Editing a nanobody against a Kaistia McjB domain protein

The starting design was a 114-residue nanobody, modelled against a microcin J25-processing protein McjB C-terminal domain-containing protein from Kaistia. Every structure and binding outcome here was computed, and none was measured.

Target: MTPNLLLRAKFRAEMWFWAKTLPFRCRKSRDFSDILRIAHAGASRRYAGLRSAYIGTRAKKAGRRPWLMRDRRCLREGILAYRFLTLAGIPATIHFGVDRTSIGKAKLSAHCWVSAVGMPILNPPEPTMVTIFTEQNRAGPA

Starting nanobody: DVQLQESGGGLVQAGGSLRLSCAASGSIDDLDRMGWWRQAPGKEREFVARITDDRGINLADSVKGRFTISIDSAENTLALQMNRLKPEDTAVYYCFATDLAQYWGQGTQVTVSS

Backbone model:
């Protein structure tokens, strides 16, 4: 069995565990600092060698549990991807925005997406999206 | 990679109705956000309707009350029912969706004559 297979198995198990516990971790979150506290990981090379596209794909698959957590799917996927990109040592940015077509309406249409190394890899926004907050992880060689 | 294909466009008189469909190559239930944009000649693309990741519905003010957006999971299609059409609704209508990337269809022409 190759080291790459063991690394991927460990990654998938940890991400699954995070996905399952994420609704509980987020239950009292009220602002971006609460969300970022959950999403942040310390600088790490735990999953160095995994590609950003693979991490994005696994975050989307692990975040899909509609019966468990029906709302805020893009937020859950974004938190997973951002955290695990950090654990892989990949530069990543988590973005939060509102759709300008919803400004001045009863309910704002909010969206969360992630880019890695400057490229969108998860839930890219529509042209009407206005970014209201971003955070870049600390990743890469010391 | 998801491919989107629109159908149902055409010529209709003002006051008439059309139903647009958008077929997806992958499961439509796996997509994050999906909907319709349109582009009239000489104008920028404009938002028409969307279904969000929590399956809420957003409609542009100009089409509210006249257009209805829906998903048919059994046929794996996104639909736009357009009623009480006006000449200003004349445009190429594009289906869009997102998951890991953003996907756009080729567009279907809708022409509303007076």
């Amino acid at each position: 069995m190759t080291p790459n297979l063991l690394l991927r198995a460990k990654f998938r198990a940890e991400m699954w565990f995070w996905a399952k516990t994420l609704p509980f971790r987020c239950r009292k979150s009220r602002d971006f600092s609460d969300i970022l506290r959950i999403a942040h990981a310390g600088a790490s090379r735990r999953y160095a060698g995994l590609r950003s596209a693979y991490i994005g794909t696994r975050a989307k698959k692990a975040g899909r549990r509609p019966w468990l957590m029906r709302d805020r799917r893009c937020l859950r996927e974004g938190i997973l991807a951002y955290r695990f990109l950090t654990l892989a040592g990949i530069p990543a940015t988590i973005h939060f925005g509102v759709d300008r077509t919803s400004i001045g309406k009863a309910k704002l249409s909010a969206h969360c997406w992630v880019s890695a190394v400057g490229m969108p890899i998860l839930n890219p926004p529509e042209p009407t999206m206005v970014t209201i907050f971003t955070e870049q992880n600390r990743a890469g060689p010391a | 990679d998801v491919q989107l294909q629109e159908s149902g466009g055409g010529l209709v008189q003002a006051g008439g109705s059309l139903r647009l469909s958008c077929a997806a190559s992958g499961s439509i239930d796996d997509l994050d956000r999906m909907g319709w944009w349109r582009q009239a000649p000489g104008k920028e693309r404009e938002f028409v309707a969307r279904i969000t990741d929590d399956r809420g519905i957003n409609l542009a003010d100009s089409v509210k009350g006249r257009f209805t957006i829906s998903i048919d999971s059994a046929e794996n299609t996104l639909a736009l029912q357009m009623n009480r059409l006006k000449p200003e609704d004349t445009a190429v209508y594009y289906c869009f969706a997102t998951d890991l990337a953003q996907y756009w269809g080729q567009g279907t022409q809708v022409t509303v004559s007076s």

Residues are numbered sequentially along each chain, with no antibody scheme. The binder's R33 and R50 formed salt bridges with the target's D99 and E126, while framework W37 lay against the target's E126 to T128. CDR1 reached the target's R64 and R73, and CDR3 ran from the helix bearing K60 to the loop around N123. Both chains had a D99, but edits always refer to the binder. Each mutant was built on the current lead, the best design so far, and its edits were kept only if it did better.

The first mutant combined R50→N and D99→T. R50 had bridged the target's D99 and E126 and hydrogen-bonded to T101 and T128, while the binder's D99 had rested on K60. The current lead was predicted to remain by far the better binder. The mutant could not be placed reliably. A short, neutral asparagine probably could not serve that acidic patch, though the threonine may also have contributed.

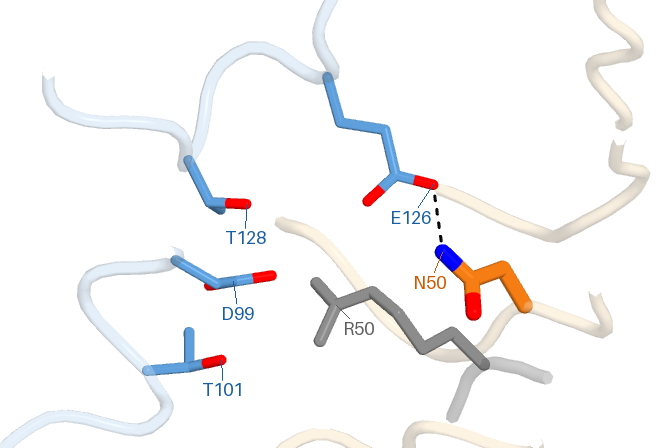
R50→N by target D99, T101, E126 and T128, with the old side chain gray, the new one orange and target residues blue. Only one of the repeated predictions is pictured each time, with dashes for its possible hydrogen bonds; only those that persist from model to model count as bonds in the text.

Next came D53→S and L100→D. D53 had hydrogen-bonded to the backbone of the target's C74, and L100 had lain against G56, T57 and K60. This was probably a much worse binder, and no dependable pose emerged. Putting a charge where leucine had covered a helix surface could be costly, but that cannot be separated from losing D53.

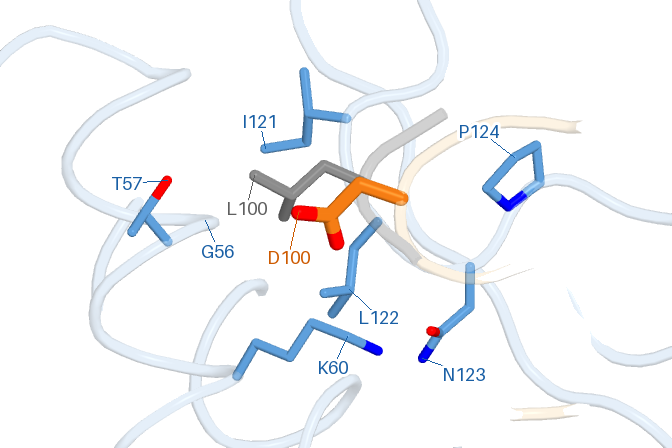
L100→D near target G56, T57 and K60.

R33→N and R55→Y removed two arginines, the first paired with the target's D99 and E126, the second close to the like-charged R73. Compared with the current lead, the pair was predicted to reduce affinity sharply. Its placement was uncertain. Any relief of repulsion at position 55 was presumably outweighed by losing R33's contacts or by accommodating tyrosine.

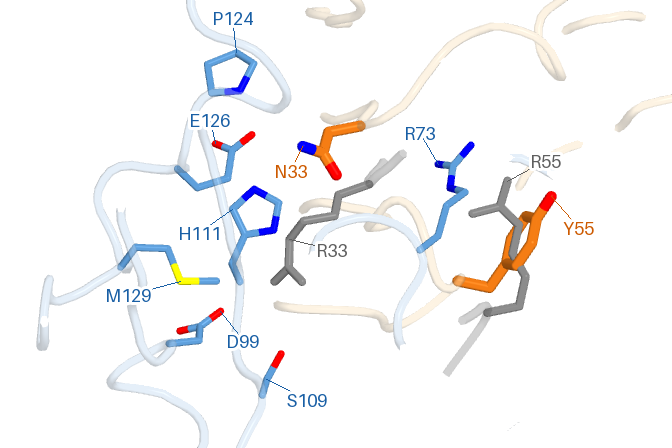
R33→N and R55→Y with target R73, D99, H111 and E126.

L59→K and D99→Q replaced a leucine that grazed the target's K105 and the aspartate that met K60 and shared a backbone hydrogen bond with N123. With these in place, the target was predicted to be engaged less well. Again the pose was unresolved. A lysine near K105 might have been repelled, and glutamine might have crowded the backbone contact.

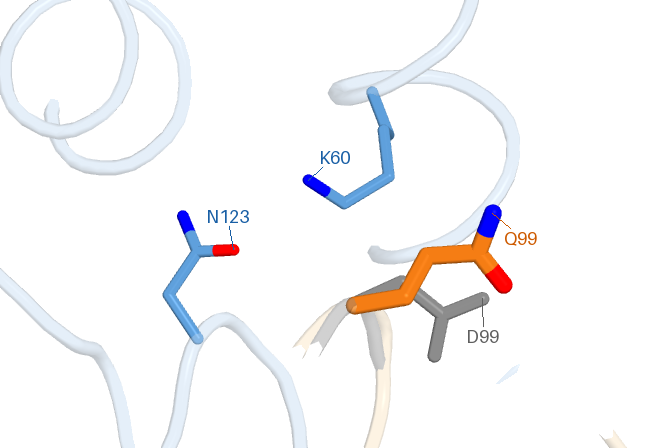
D99→Q beside target K60 and N123.

D99→G and A101→G trimmed CDR3, where D99 had met the target's K60 and N123, and A101 had brushed P124. The computed effect was unfavorable. G99 kept the backbone bond to N123 but left K60, which the binder's D30 now touched. CDR1 lost its backbone bonds to R73 and its contact with N123, suggesting that a looser CDR3 had let the neighboring loop shift.

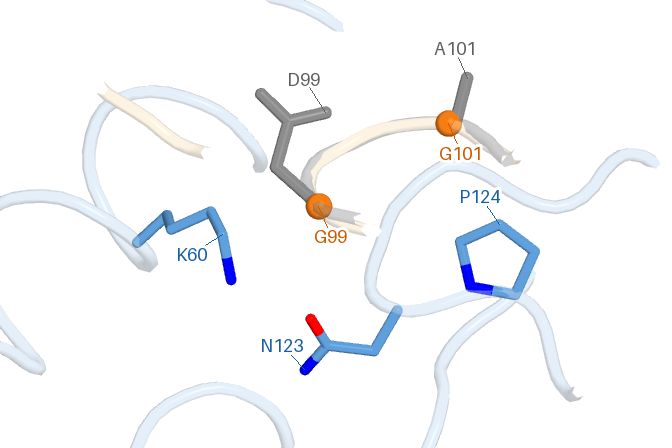
D99→G and A101→G with target K60, N123 and P124.

R33→V and D99→K replaced the arginine at the target's acidic patch and the aspartate beside K60. In the prediction, the current lead stayed far ahead. No trustworthy pose was found. Valine cannot form salt bridges, and lysine would bring a positive charge toward K60, so either could have been responsible.

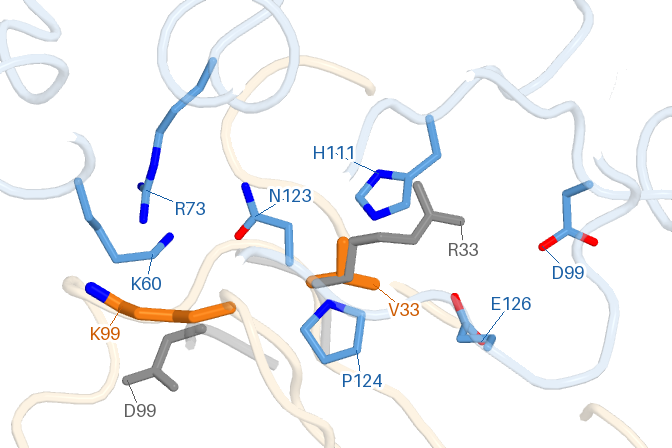
R33→V and D99→K, laid onto the earlier design's pose, with target K60, D99, H111 and E126.

The next mutant carried L31→F, G56→N and D99→G. L31's backbone had bonded to the target's R73, G56 had no stable contact, and D99 had met K60 and N123. This was probably a better binder, and it became the current lead. F31 only skimmed R73, N56 skimmed K107, and G99 kept the N123 bond. Larger changes lay elsewhere: the binder's D53 traded its C74 bond for a salt bridge with R73, T98 met N123, and R33 gained a hydrogen bond to H111 while losing its bridge to the target's D99. The benefit may have come from this resettling, with no single edit isolated.

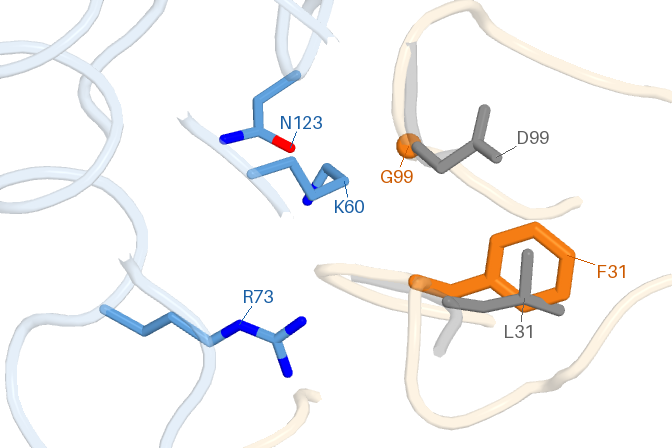
D99→G and L31→F with target K60, R73 and N123.

L59→D and A101→G altered residues that lightly touched the target's K105 and P124, respectively. The pair was predicted to enhance affinity, and both edits entered the current lead. The new contacts stayed just as light, and the binder's T98 lost its hold on N123 and P124, so contacts did not explain the gain. Aspartate may have suited the nearby lysine. A101→G had earlier appeared in a losing mutant, a reminder that an edit's company matters.

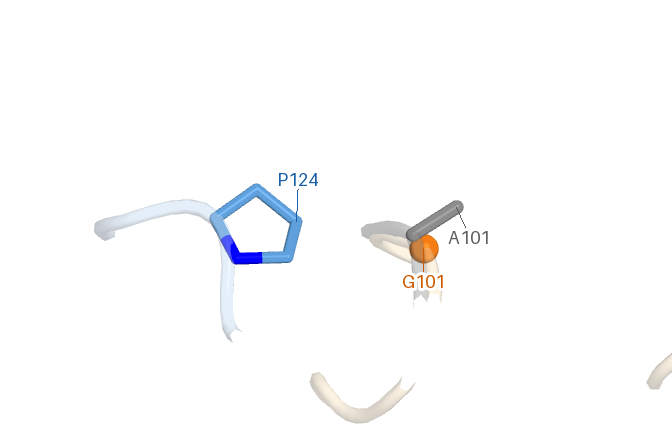
A101→G beside target P124.

N56→E and D59→L changed an asparagine now resting on the target's K107 and the aspartate near K105. With both in place, the modelled engagement was worse. E56 only grazed K107 and S109, forming no salt bridge, while L59 made a backbone bond to K105. Loosening the K107 contact may have cost more than that bond returned.

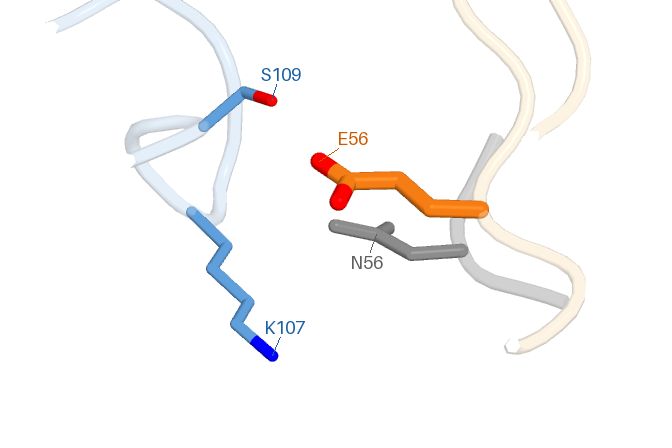
N56→E near target K107 and S109.

D59→L was then paired with Q102→L. D59 had brushed the target's K105, and Q102 had lain on P124 and hydrogen-bonded to the backbone of P125. The calculation showed essentially no effect, so the current lead stood. L59 still brushed K105, L102 kept the P124 contact without the hydrogen bond, and the binder's D32 left N123. That hydrogen bond looked dispensable, unless the edits offset each other.

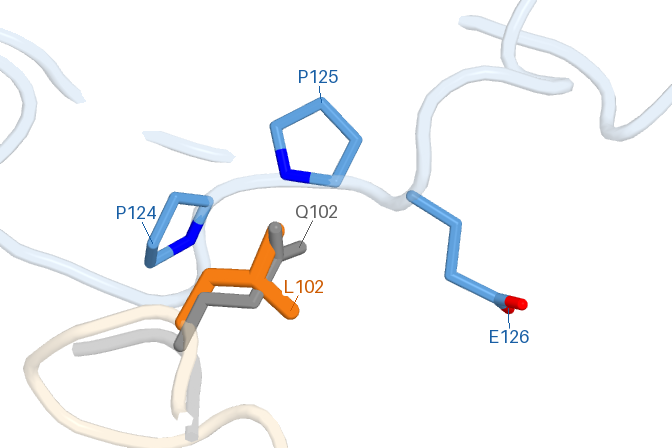
Q102→L with target P124, P125 and E126.

D30→Y and G101→V enlarged an aspartate salt-bridged to the target's R64 and a glycine at the edge of P124. The current lead was expected to remain the better binder. Y30 leaned on K60 and made backbone bonds to K60 and R73, but the salt bridge was gone, and V101 still only grazed P124. The binder's N58 and T98 gained contacts while R50, L100 and Q102 lost some. The additions apparently did not repay the losses.

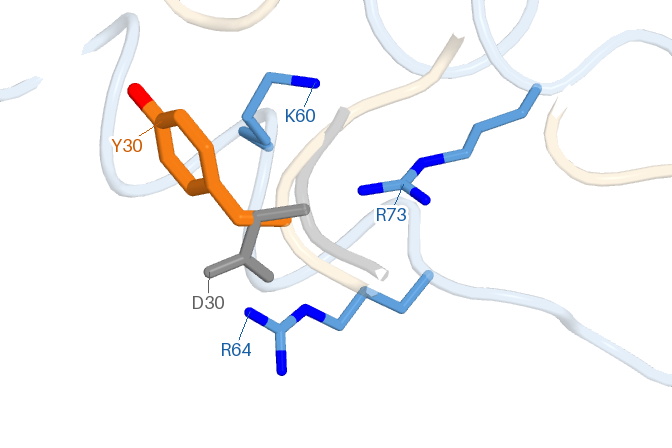
D30→Y with target K60, R64 and R73.

G99→S and L100→Y changed the glycine bonded to the target's N123 and the leucine against T57 and K60. This was probably a neutral change, and it was not kept. S99 preserved the N123 bond, while Y100 covered G56, T57 and K60 and added a backbone bond to L122. The helix seemed to tolerate an aromatic ring, although extra contacts brought no evident gain.

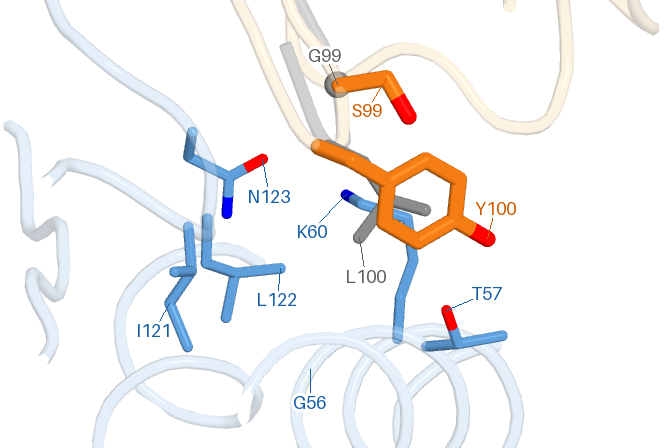
L100→Y and G99→S with target G56, T57, K60, L122 and N123.

G99→S and Q102→L were next combined, replacing the glycine at the target's N123 and the glutamine at P124 and P125. Compared with the current lead, they were predicted to enhance affinity, and both were carried forward. S99 kept the backbone bond and also reached K60, L102 rested on P124, and the binder's W37 settled against E126. Serine may have steadied the loop while leucine suited the nonpolar proline ring. Each had appeared in a neutral mutant, so the benefit may depend on the pairing.

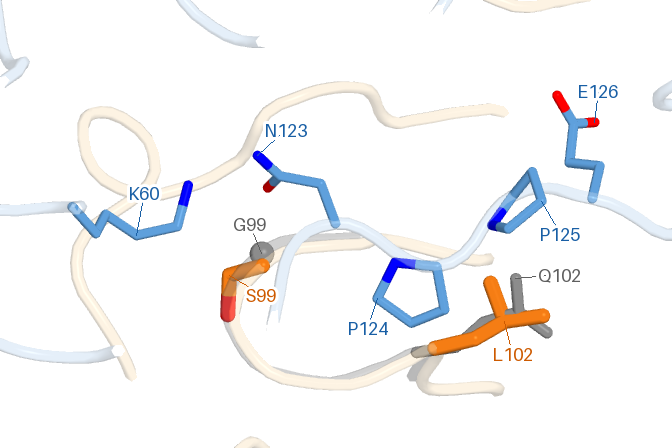
G99→S and Q102→L with target K60, N123, P124 and P125.

D30→E and D59→S followed. D30 had held the target's R64 by a salt bridge and K60 by a backbone bond, and D59 had brushed K105. With these edits, the target was predicted to be engaged far worse. Neither new residue kept a stable contact. Glutamate retained the charge, so side-chain length may matter at position 30, though the serine could share the blame.

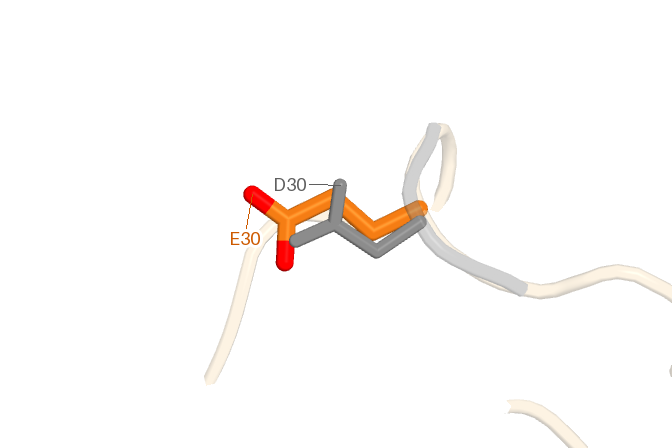
D30→E, with the old binder laid onto the new pose and no target residue close enough to draw.

D54→Y and F96→Y replaced an aspartate grazing the target's K107 and a phenylalanine against E126. The modelled effect was unfavorable. Y54 reached R70 and D71, Y96 hydrogen-bonded to E126, and the binder's R33 and W104 gained contacts. However, W37 lost both its hydrogen bond and its packing with E126. The new hydroxyl may have displaced a better partner.

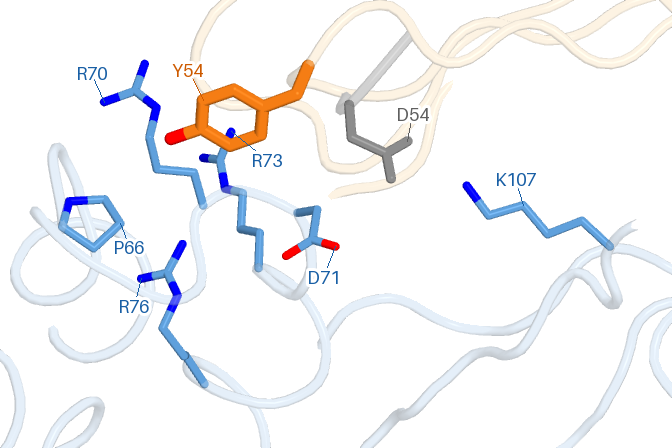
D54→Y with target R70, D71 and K107.

G101→I and L102→V changed the glycine that skimmed the target's P124 and the leucine lying on it. The current lead was predicted to bind far better, and the mutant had no reliable pose. Adjacent beta-branched residues restrict a backbone and may have distorted CDR3, consistent with the earlier setback involving V101.

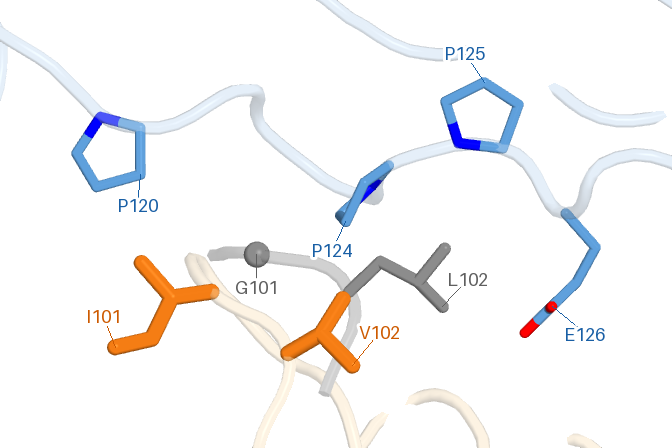
L102→V and G101→I with target P124, P125 and E126.

F31→L and S99→G reversed two earlier edits. F31 had grazed the target's R73, and S99 had met K60 and N123. This was probably a much worse binder. L31 had no lasting contact, and G99 kept only the N123 bond. The binder's D29, D32 and R33 lost contacts with R73, N123 and H111, respectively, while D32 bridged to K60 but approached the like-charged E77. Since glycine had served in earlier leads, F31 may have been bracing CDR1, though this was not isolated.

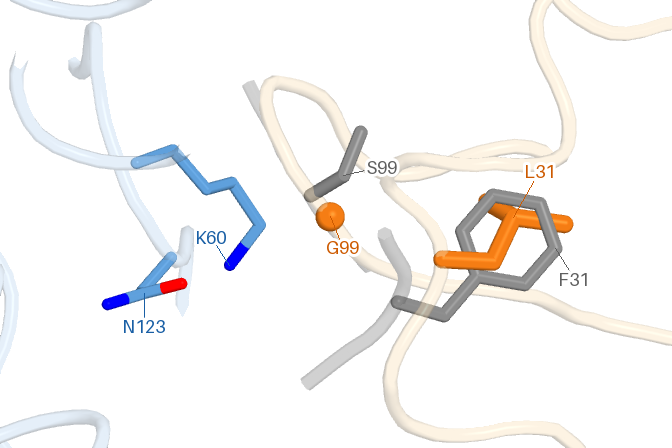
S99→G and F31→L with target K60 and N123.

D53→N and S99→A removed the charge bridging to the target's R73 and the hydroxyl of the serine beside K60 and N123. The pair was predicted to reduce affinity greatly, and its pose could not be established. Losing the salt bridge is a plausible cause, but alanine's part remains unknown.

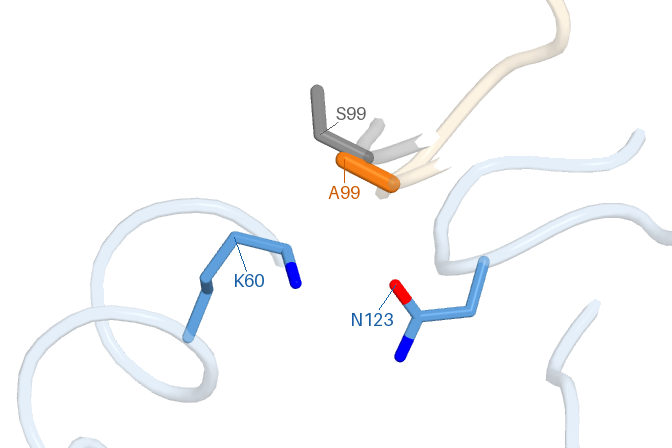
S99→A, laid onto the earlier design's pose, with target K60 and N123.

The best design overall carried L31→F, G56→N, L59→D, D99→S, A101→G and Q102→L. It was predicted to bind far better than the start, with moderate confidence in its interface.

Final nanobody: DVQLQESGGGLVQAGGSLRLSCAASGSIDDFDRMGWWRQAPGKEREFVARITDDRNINDADSVKGRFTISIDSAENTLALQMNRLKPEDTAVYYCFATSLGLYWGQGTQVTVSS

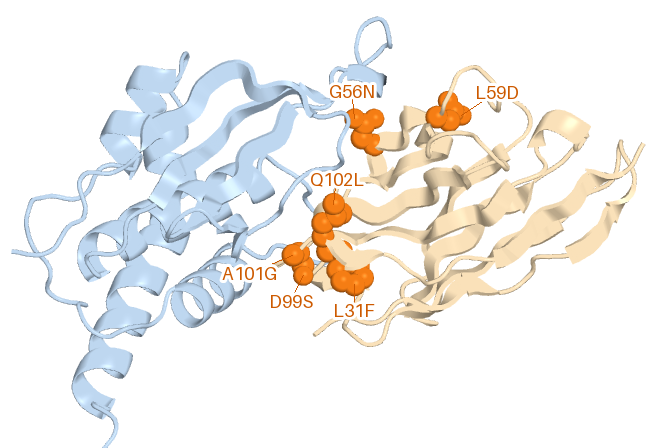
The final complex, with the target pale blue, the binder pale orange and side chains that differ from the start as orange spheres.

Edits always came in groups, so individual preferences remain inferences. The predictions favor a binder with R50 facing the target's D99 and E126, R33 against H111, and W37 and F96 around E126. They favor acidic partners for the target's basic residues: D30 for R64, D53 for R73 and D61 for K105. In CDR3, they favor a small residue at 99, serine in the best design, with its backbone bonded to the target's N123, followed by leucine or tyrosine against the helix, glycine at 101 and leucine on P124. F31 appears worth keeping despite its slight contact. They disfavor removing the arginines at 33 and 50, replacing D30 or D53, placing a charge at 100 or a beta-branched residue at 101, and adding contacts that pull W37 from the target's E126.